Engineer: The target is 7-carboxy-7-deazaguanine synthase (queE) from Hyperthermus butylicus: MSRSARRKTSALNTVLRVVEVFASIQGEGPFTGTYSVFVRLAGCNLRCPFCDTRYAWSLEAGKPLGVEELVEEIARYEPSLVVITGGEPLLQRHPLNSLVEGLESLGLRVQLETNGILPAPARDEQLWRVYHVVSPKDVPVRVPGAKLHPSWVDYARATGRAWFKFLVANEQHVREVAEYVAKLGIPRSRVYIMPLTPEKLDMKELLELHSRIASLAVKWRLNFSPRLHLLVQLP

The starting minibinder is: SPEDVIREIEETLAKVIELTLKAAEAARRGNLEEAARYLREALELMRKAAELARRIGHEELEREIRELIELIERFIKLIREERE

Predicted starting complex, target first:
Amino acid sequence: MSRSARRKTSALNTVLRVVEVFASIQGEGPFTGTYSVFVRLAGCNLRCPFCDTRYAWSLEAGKPLGVEELVEEIARYEPSLVVITGGEPLLQRHPLNSLVEGLESLGLRVQLETNGILPAPARDEQLWRVYHVVSPKDVPVRVPGAKLHPSWVDYARATGRAWFKFLVANEQHVREVAEYVAKLGIPRSRVYIMPLTPEKLDMKELLELHSRIASLAVKWRLNFSPRLHLLVQLP
Amino acid sequence: SPEDVIREIEETLAKVIELTLKAAEAARRGNLEEAARYLREALELMRKAAELARRIGHEELEREIRELIELIERFIKLIREERE
Repeated sequence: MSRSARRKTSALNTVLRVVEVFASIQGEGPFTGTYSVFVRLAGCNLRCPFCDTRYAWSLEAGKPLGVEELVEEIARYEPSLVVITGGEPLLQRHPLNSLVEGLESLGLRVQLETNGILPAPARDEQLWRVYHVVSPKDVPVRVPGAKLHPSWVDYARATGRAWFKFLVANEQHVREVAEYVAKLGIPRSRVYIMPLTPEKLDMKELLELHSRIASLAVKWRLNFSPRLHLLVQLP
Repeated sequence: SPEDVIREIEETLAKVIELTLKAAEAARRGNLEEAARYLREALELMRKAAELARRIGHEELEREIRELIELIERFIKLIREERE
């Protein structure tokens, strides 16, 4: 590949469309409880019928920010974890790899949240070295066209840096998840079930749902993920 | 029926997802022109989806799709200008 072609690719990779950057606690998955900076990227490649807002589709929701500027902003928070989320962050894959490079050069630990439709990182990508929480949307809540790319299972096996997280409301959903992960060969140690929270739950209802889903996780020998940020009322 | 048209919109957007996968793959290999071609095809399908949303009077969905169309158009323009 010519030096000129690499420079053109780098120019396209220097800007991310960012909805928000904020400090909070990672409330979900294997890093639950970690002081984190969240970087929400614009754009989504799914239309979720159970979603109350459609704005997550719009790439215009974010402001263009230079990758170097964004790295400096994130570093000022002194995070224990940088959580890259969105929309779907992998829609901005090339500038995202540049962001990851910058964050790793400062020794910052990075976790990506993805719906898993786009392929897992290749070995020569900066994203190869970061942690991933993959939330497939074709089970048990079935979003049309939301098929998990098979490379994520291979990536998880090869690296140990990916986990799979599923929203569930009841035992039938848990059974569907268990059948799905068994079919794909995803080990239970990499699987989290998490409460599917309707838009308007009071705290008592939220706690009851957490208790119910946690009990199912024990029964089915799967990991449980809270939505801790909802329980403690953080963003 | 409006429900049938919404299903057609969802099916059309599923094809858009497949095209964005191909565009991302092409861009990863450094093939910006191929990535742009996939994005242009995705754009045409999104315009179809927006028109379907308009026909059933689903103004919010139509607006959301057209906002995404505009963003993708700007991204394709950036790729073209980069090559110039």

Analyst: All structures and outcomes discussed here are computed predictions, not laboratory measurements.

Engineer: What does E10D/L68Y do to the binder?

Analyst: It leaves predicted binding as poor as before. It shortens an acidic side chain on helix 1 and puts an aromatic ring on helix 3, but neither design docks reliably, so there are no contacts to compare.

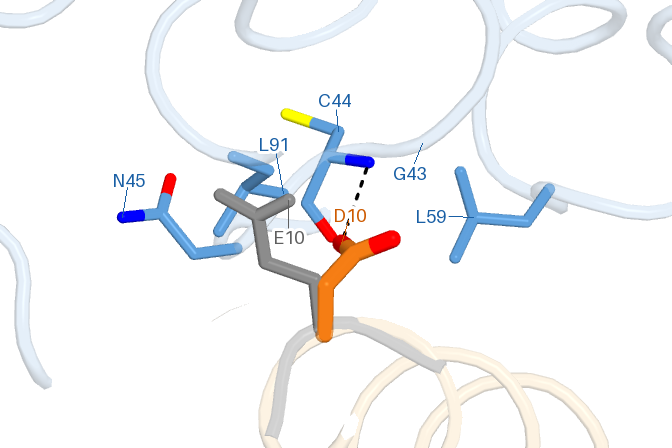
E10D near target Cys44, Asn45 and Leu59, with the old binder overlaid on the new pose, the old side chain gray, the new one orange and target residues blue. Throughout, dashed lines are the polar contacts of just the one model drawn; the discussion ignores those that don't recur across predictions.

Engineer: What about I17W/A24L, both on helix 1?

Analyst: Predicted binding is no better. Both mutations add hydrophobic bulk, yet the binder still finds no definite place on the target.

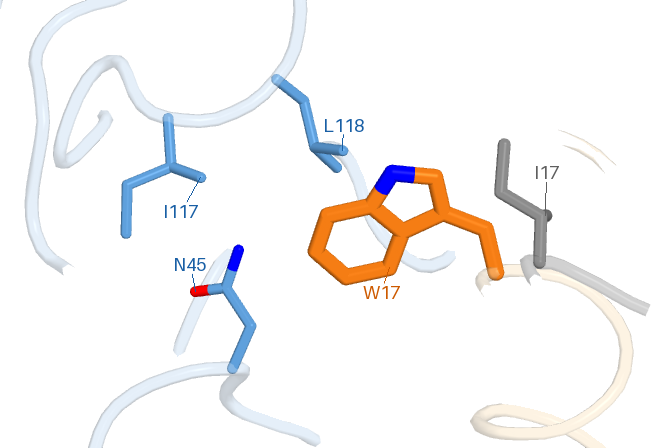
I17W near target Asn45, Ile117 and Leu118, with the old binder overlaid on the new pose.

Engineer: And L68Y by itself?

Analyst: Expected binding stays equally poor. Tyrosine alone does not settle the binder, so the starting sequence remains the best design so far.

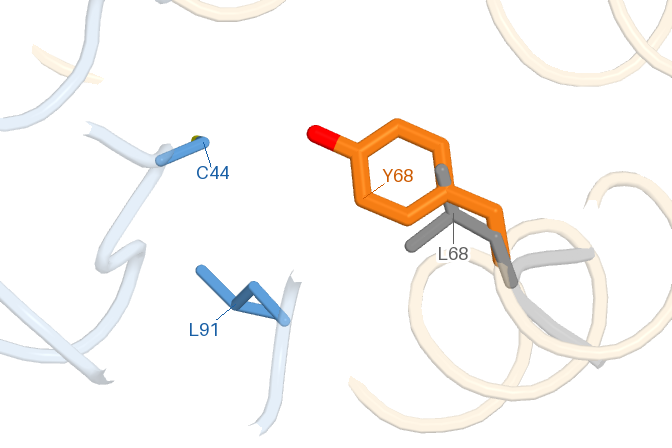
L68Y near target Cys44 and Leu91, with the old binder overlaid on the new pose.

Engineer: How does I17W/L21A fare?

Analyst: It is predicted to boost binding greatly and becomes the best design so far. Helix 1 now has a defined position, with Trp17 against target Asn45 and Ile117, and Ala21 against target Pro119. The earlier candidate with Trp17 keeps Leu21 and gains nothing, so the small alanine may let the broad indole ring reach these loops. Neither mutation is tested alone, however.

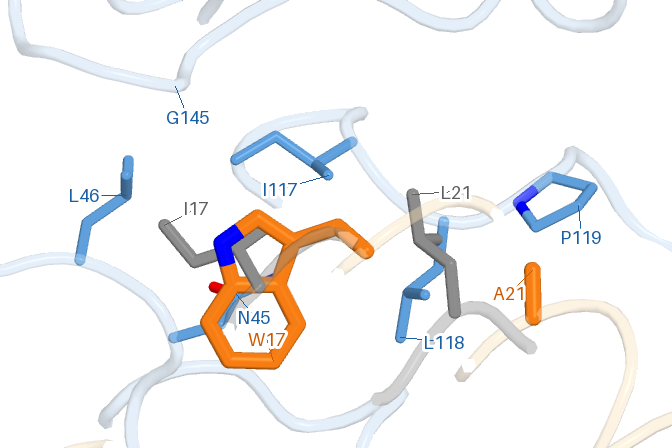
I17W/L21A with target Asn45, Ile117 and Pro119.

Engineer: On that background, what comes of E10D/L68Y/L78I?

Analyst: This candidate is predicted to diminish binding sharply. Beforehand, binder Glu10 forms a salt bridge with target Arg142 and touches Pro144, binder Leu68 lies against target Asn45, and Leu78 on helix 3 has no lasting partner. Afterward the binder no longer docks reliably. Disturbing positions 10 and 68 could be responsible, but the three effects cannot be separated.

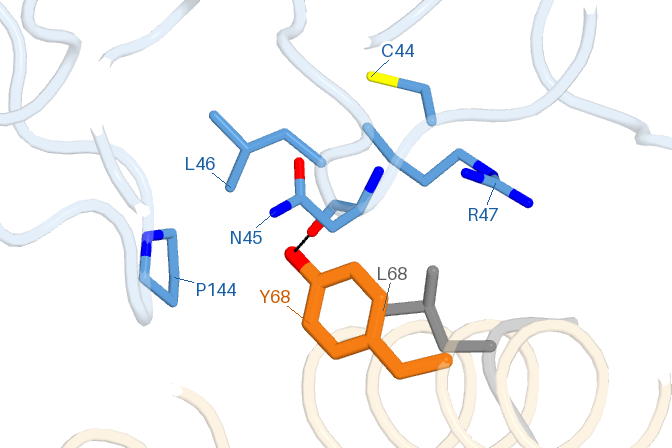
L68Y with target Asn45, Leu46 and Arg47.

Engineer: What happens with E10D/L68W?

Analyst: It too is predicted to diminish binding greatly. The same Glu10 and Leu68 contacts are at stake, and the placement again becomes uncertain. Aspartate may lack reach in this arrangement, or tryptophan may crowd the target's Asn45 loop.

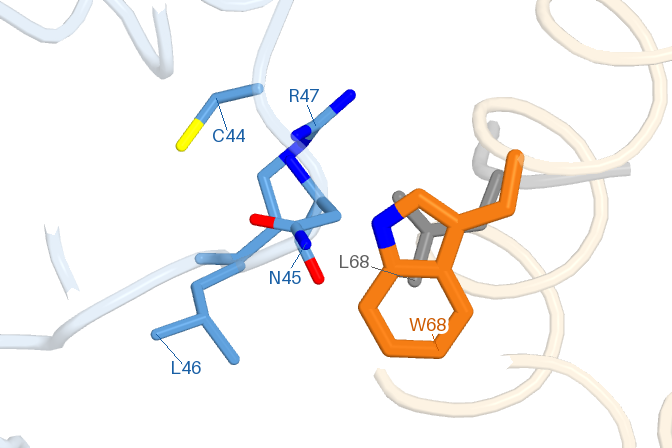
L68W with target Cys44, Asn45, Leu46 and Arg47.

Engineer: And A24L/L78I/E82Q?

Analyst: The predicted boost to binding is large, making this the best design so far. Binder Ala24 only grazes target His94, whereas Leu24 rests on target Leu91 and Leu118, a plausible gain in hydrophobic burial. On helix 3, Ile78 brushes target Arg17 and Leu59, while Gln82 gives up the contacts Glu82 has with target Lys8 and Leu12. Binder Leu71 also leaves target Leu91. Leu24 is an appealing explanation, but the gain belongs to the trio.

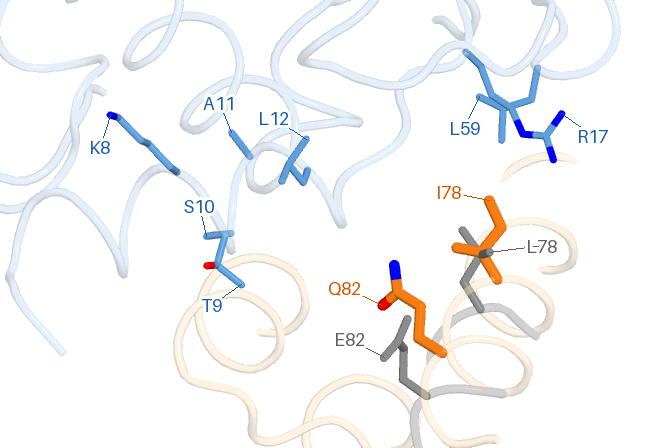
E82Q and L78I with target Lys8, Leu12, Arg17 and Leu59.

Engineer: Where does L13Q/L68M lead?

Analyst: It is predicted to diminish binding. On helix 1, Leu13 covers target Pro144 and Gly145, but polar Gln13 keeps only Gly145. Met68 retains target Asn45 and adds Arg47. Elsewhere, binder Leu24 loses both its leucine partners, and binder Leu71 trades target Leu59 for Leu91. Binder Arg29 gains a salt bridge to target Asp124, and Gln82 reaches target Lys8, but the lost nonpolar packing may outweigh these additions.

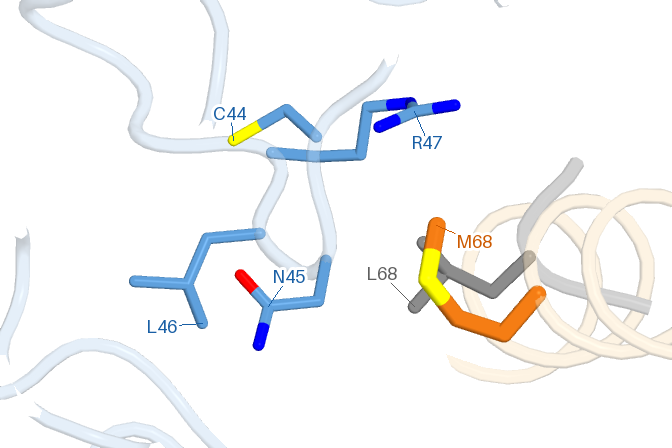
L68M with target Asn45 and Arg47.

Engineer: What is the outcome for W17T/L24I/I78F?

Analyst: Binding is expected to diminish greatly, and no dependable placement remains. Threonine is probably too small to replace Trp17 against target Asn45 and Ile117. Isoleucine reshapes the side chain facing target Leu91 and Leu118, and phenylalanine adds bulk near target Arg17 and Leu59. Any of these could contribute.

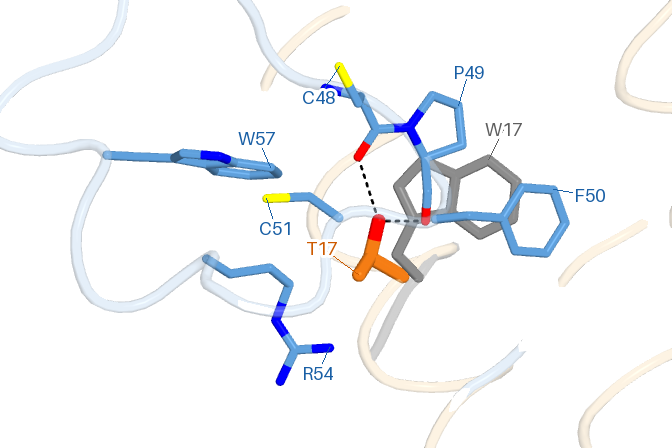
W17T near target Phe50, Arg54 and Trp57, with the old binder overlaid on the new pose.

Engineer: How about E10D/L68Y/K77E?

Analyst: It is predicted to boost binding and becomes the best design so far. Glu10 by now only touches target Pro144, whereas Asp10 forms a salt bridge with Arg142 and a hydrogen bond to the Gly145 backbone. Leu68 meets only target Asn45, while Tyr68 spans Asn45, Leu46 and Arg47 and hydrogen-bonds to the Arg47 backbone. Position 77 on helix 3 has no stable contact either way. Binder Trp17 gains a hydrogen bond to the target Asn45 backbone, and binder Leu71 replaces Leu24 on target Leu91.

E10D/L68Y also appears in candidates that fare poorly, so its value seems to depend on the surrounding sequence.

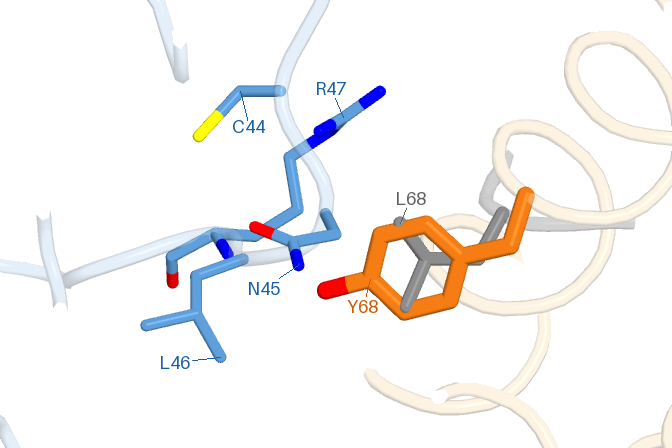
L68Y with target Cys44, Asn45, Leu46 and Arg47.

Engineer: What does R7E/F75L change?

Analyst: It is predicted to boost binding slightly, and both mutations carry forward. Position 7 on helix 1 reverses charge without engaging the target. On helix 3, Phe75 sits against target Leu91, which Leu75 merely skims. These contacts do not explain the gain.

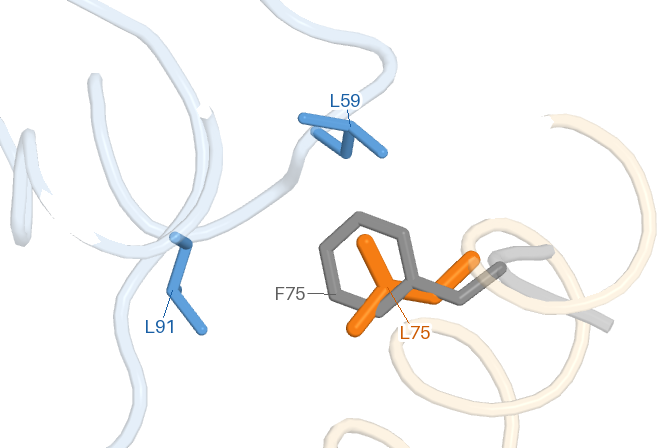
F75L with target Leu59 and Leu91.

Engineer: And E7R/L24Y?

Analyst: That pair is predicted to diminish binding steeply. In the best design so far, Leu24 is back against target Leu91; Tyr24 lies on Arg93 instead, and binder Gln82 picks up target Leu12. Position 7 remains unengaged. The larger, more polar tyrosine may fit the hydrophobic patch poorly.

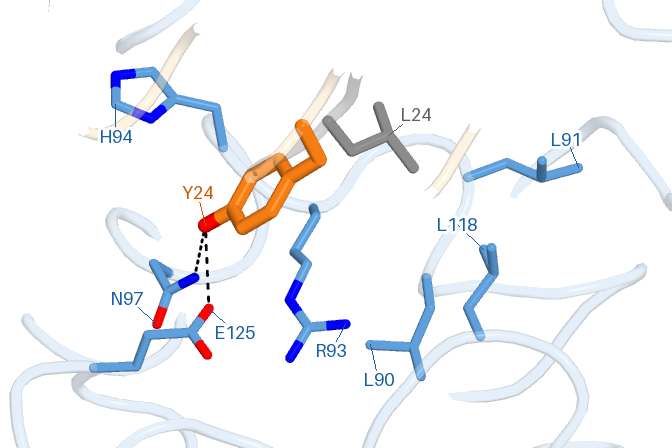
L24Y with target Leu91, Arg93 and Leu118.

Engineer: How does E7R/L75Y compare?

Analyst: Modelled binding diminishes. Where Leu75 skims target Leu91, Tyr75 hydrogen-bonds to its backbone and touches target Leu12. Binder Leu24 and Arg28 gain contacts with target His94, while Arg7 has no steady partner. The added contacts do not account for the loss, and they show that a new hydrogen bond is no guarantee of improvement.

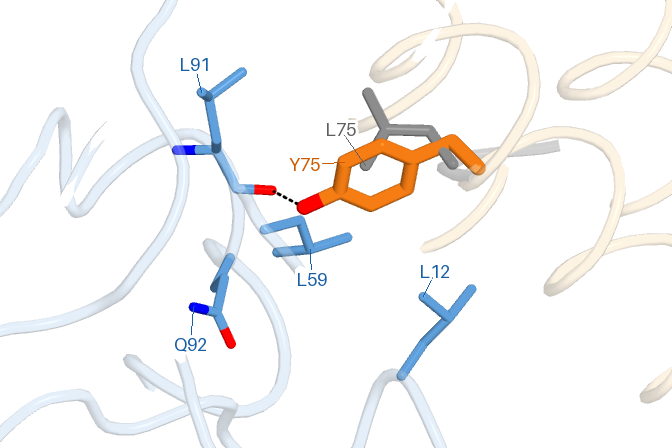
L75Y with target Leu12, Leu59 and Leu91.

Engineer: What follows from E7R/W17F?

Analyst: It is predicted to diminish binding greatly. Phe17 keeps target Asn45 and Ile117 and adds Leu46 and Gly145, but it lacks the indole NH and loses the hydrogen bond to the Asn45 backbone. Binder Glu67 also stops resting against target Arg47, and position 7 stays uninvolved. This suggests that an aromatic ring alone cannot replace tryptophan.

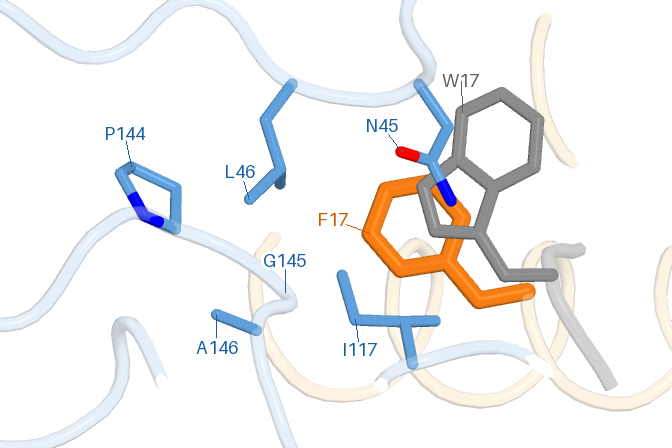
W17F with target Asn45, Leu46, Ile117 and Gly145.

Engineer: And E7R/E25D?

Analyst: Predicted binding is essentially unchanged, so the best design so far stands. Neither helix 1 position holds a target contact before or after, though binder Arg28 gains one with target His94. E7R thus looks tolerable, which points to its partner mutations as the likelier causes of the preceding three losses.

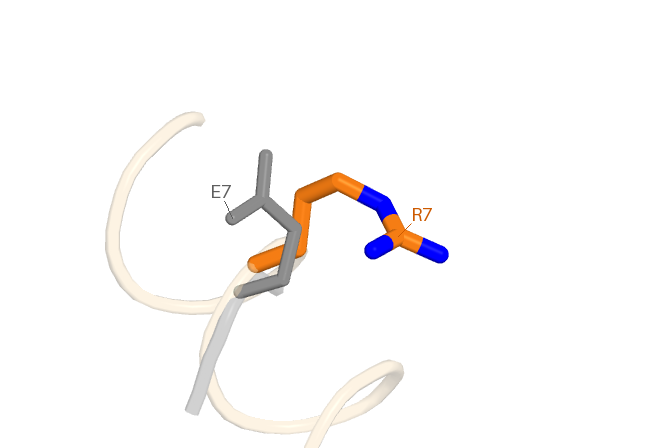
E7R, with no target residue close enough to be drawn.

Engineer: Which design is best overall?

Analyst: It is the candidate that adds R7E/F75L, with predicted binding far above the start and a confidently modelled interface. Altogether it carries R7E/E10D/I17W/L21A/A24L/L68Y/F75L/K77E/L78I/E82Q.

Its sequence is: SPEDVIEEIDETLAKVWELTAKALEAARRGNLEEAARYLREALELMRKAAELARRIGHEELEREIREYIELIERLIEIIREQRE

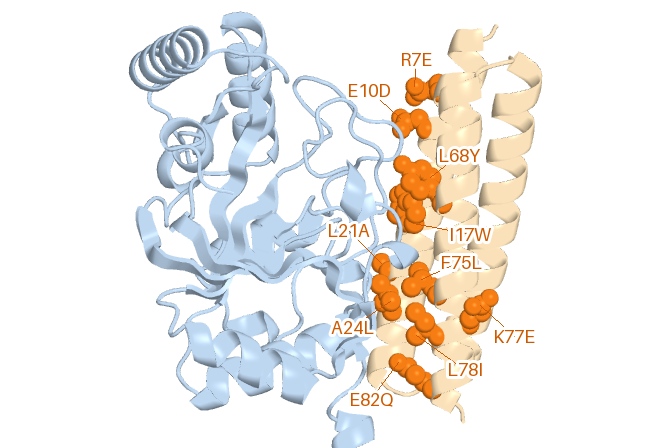
The whole final complex, with the target pale blue, the binder pale orange and side chains that differ from the start as orange spheres.

Engineer: What does this target want from a binder?

Analyst: The predictions favor two helices that combine hydrophobic packing with hydrogen bonds to the backbone of the target's loops. On helix 1, that means tryptophan at 17 for target Asn45 and Ile117, small alanine at 21 against Pro119, and leucines at 13 and 24 for Pro144 and Leu91. On helix 3, it means tyrosine at 68 along target Asn45 to Arg47, and leucine at 71 against Leu59 and Leu91.

Complementary charges complete the interface. Binder Asp10, Arg28, Glu67 and Arg74 pair with target Arg142, Asp124, Arg47 and Glu60, respectively, although only position 10 among these is varied. Asp10 and Tyr68 are favored only in a suitable background.

The predictions disfavor candidates with threonine or phenylalanine at 17, tyrosine or isoleucine at 24, glutamine at 13, tryptophan or methionine at 68, and tyrosine at 75. Each comes with other mutations, so the clearest warnings are against replacing Trp17 with phenylalanine and putting tyrosine beside target Leu91.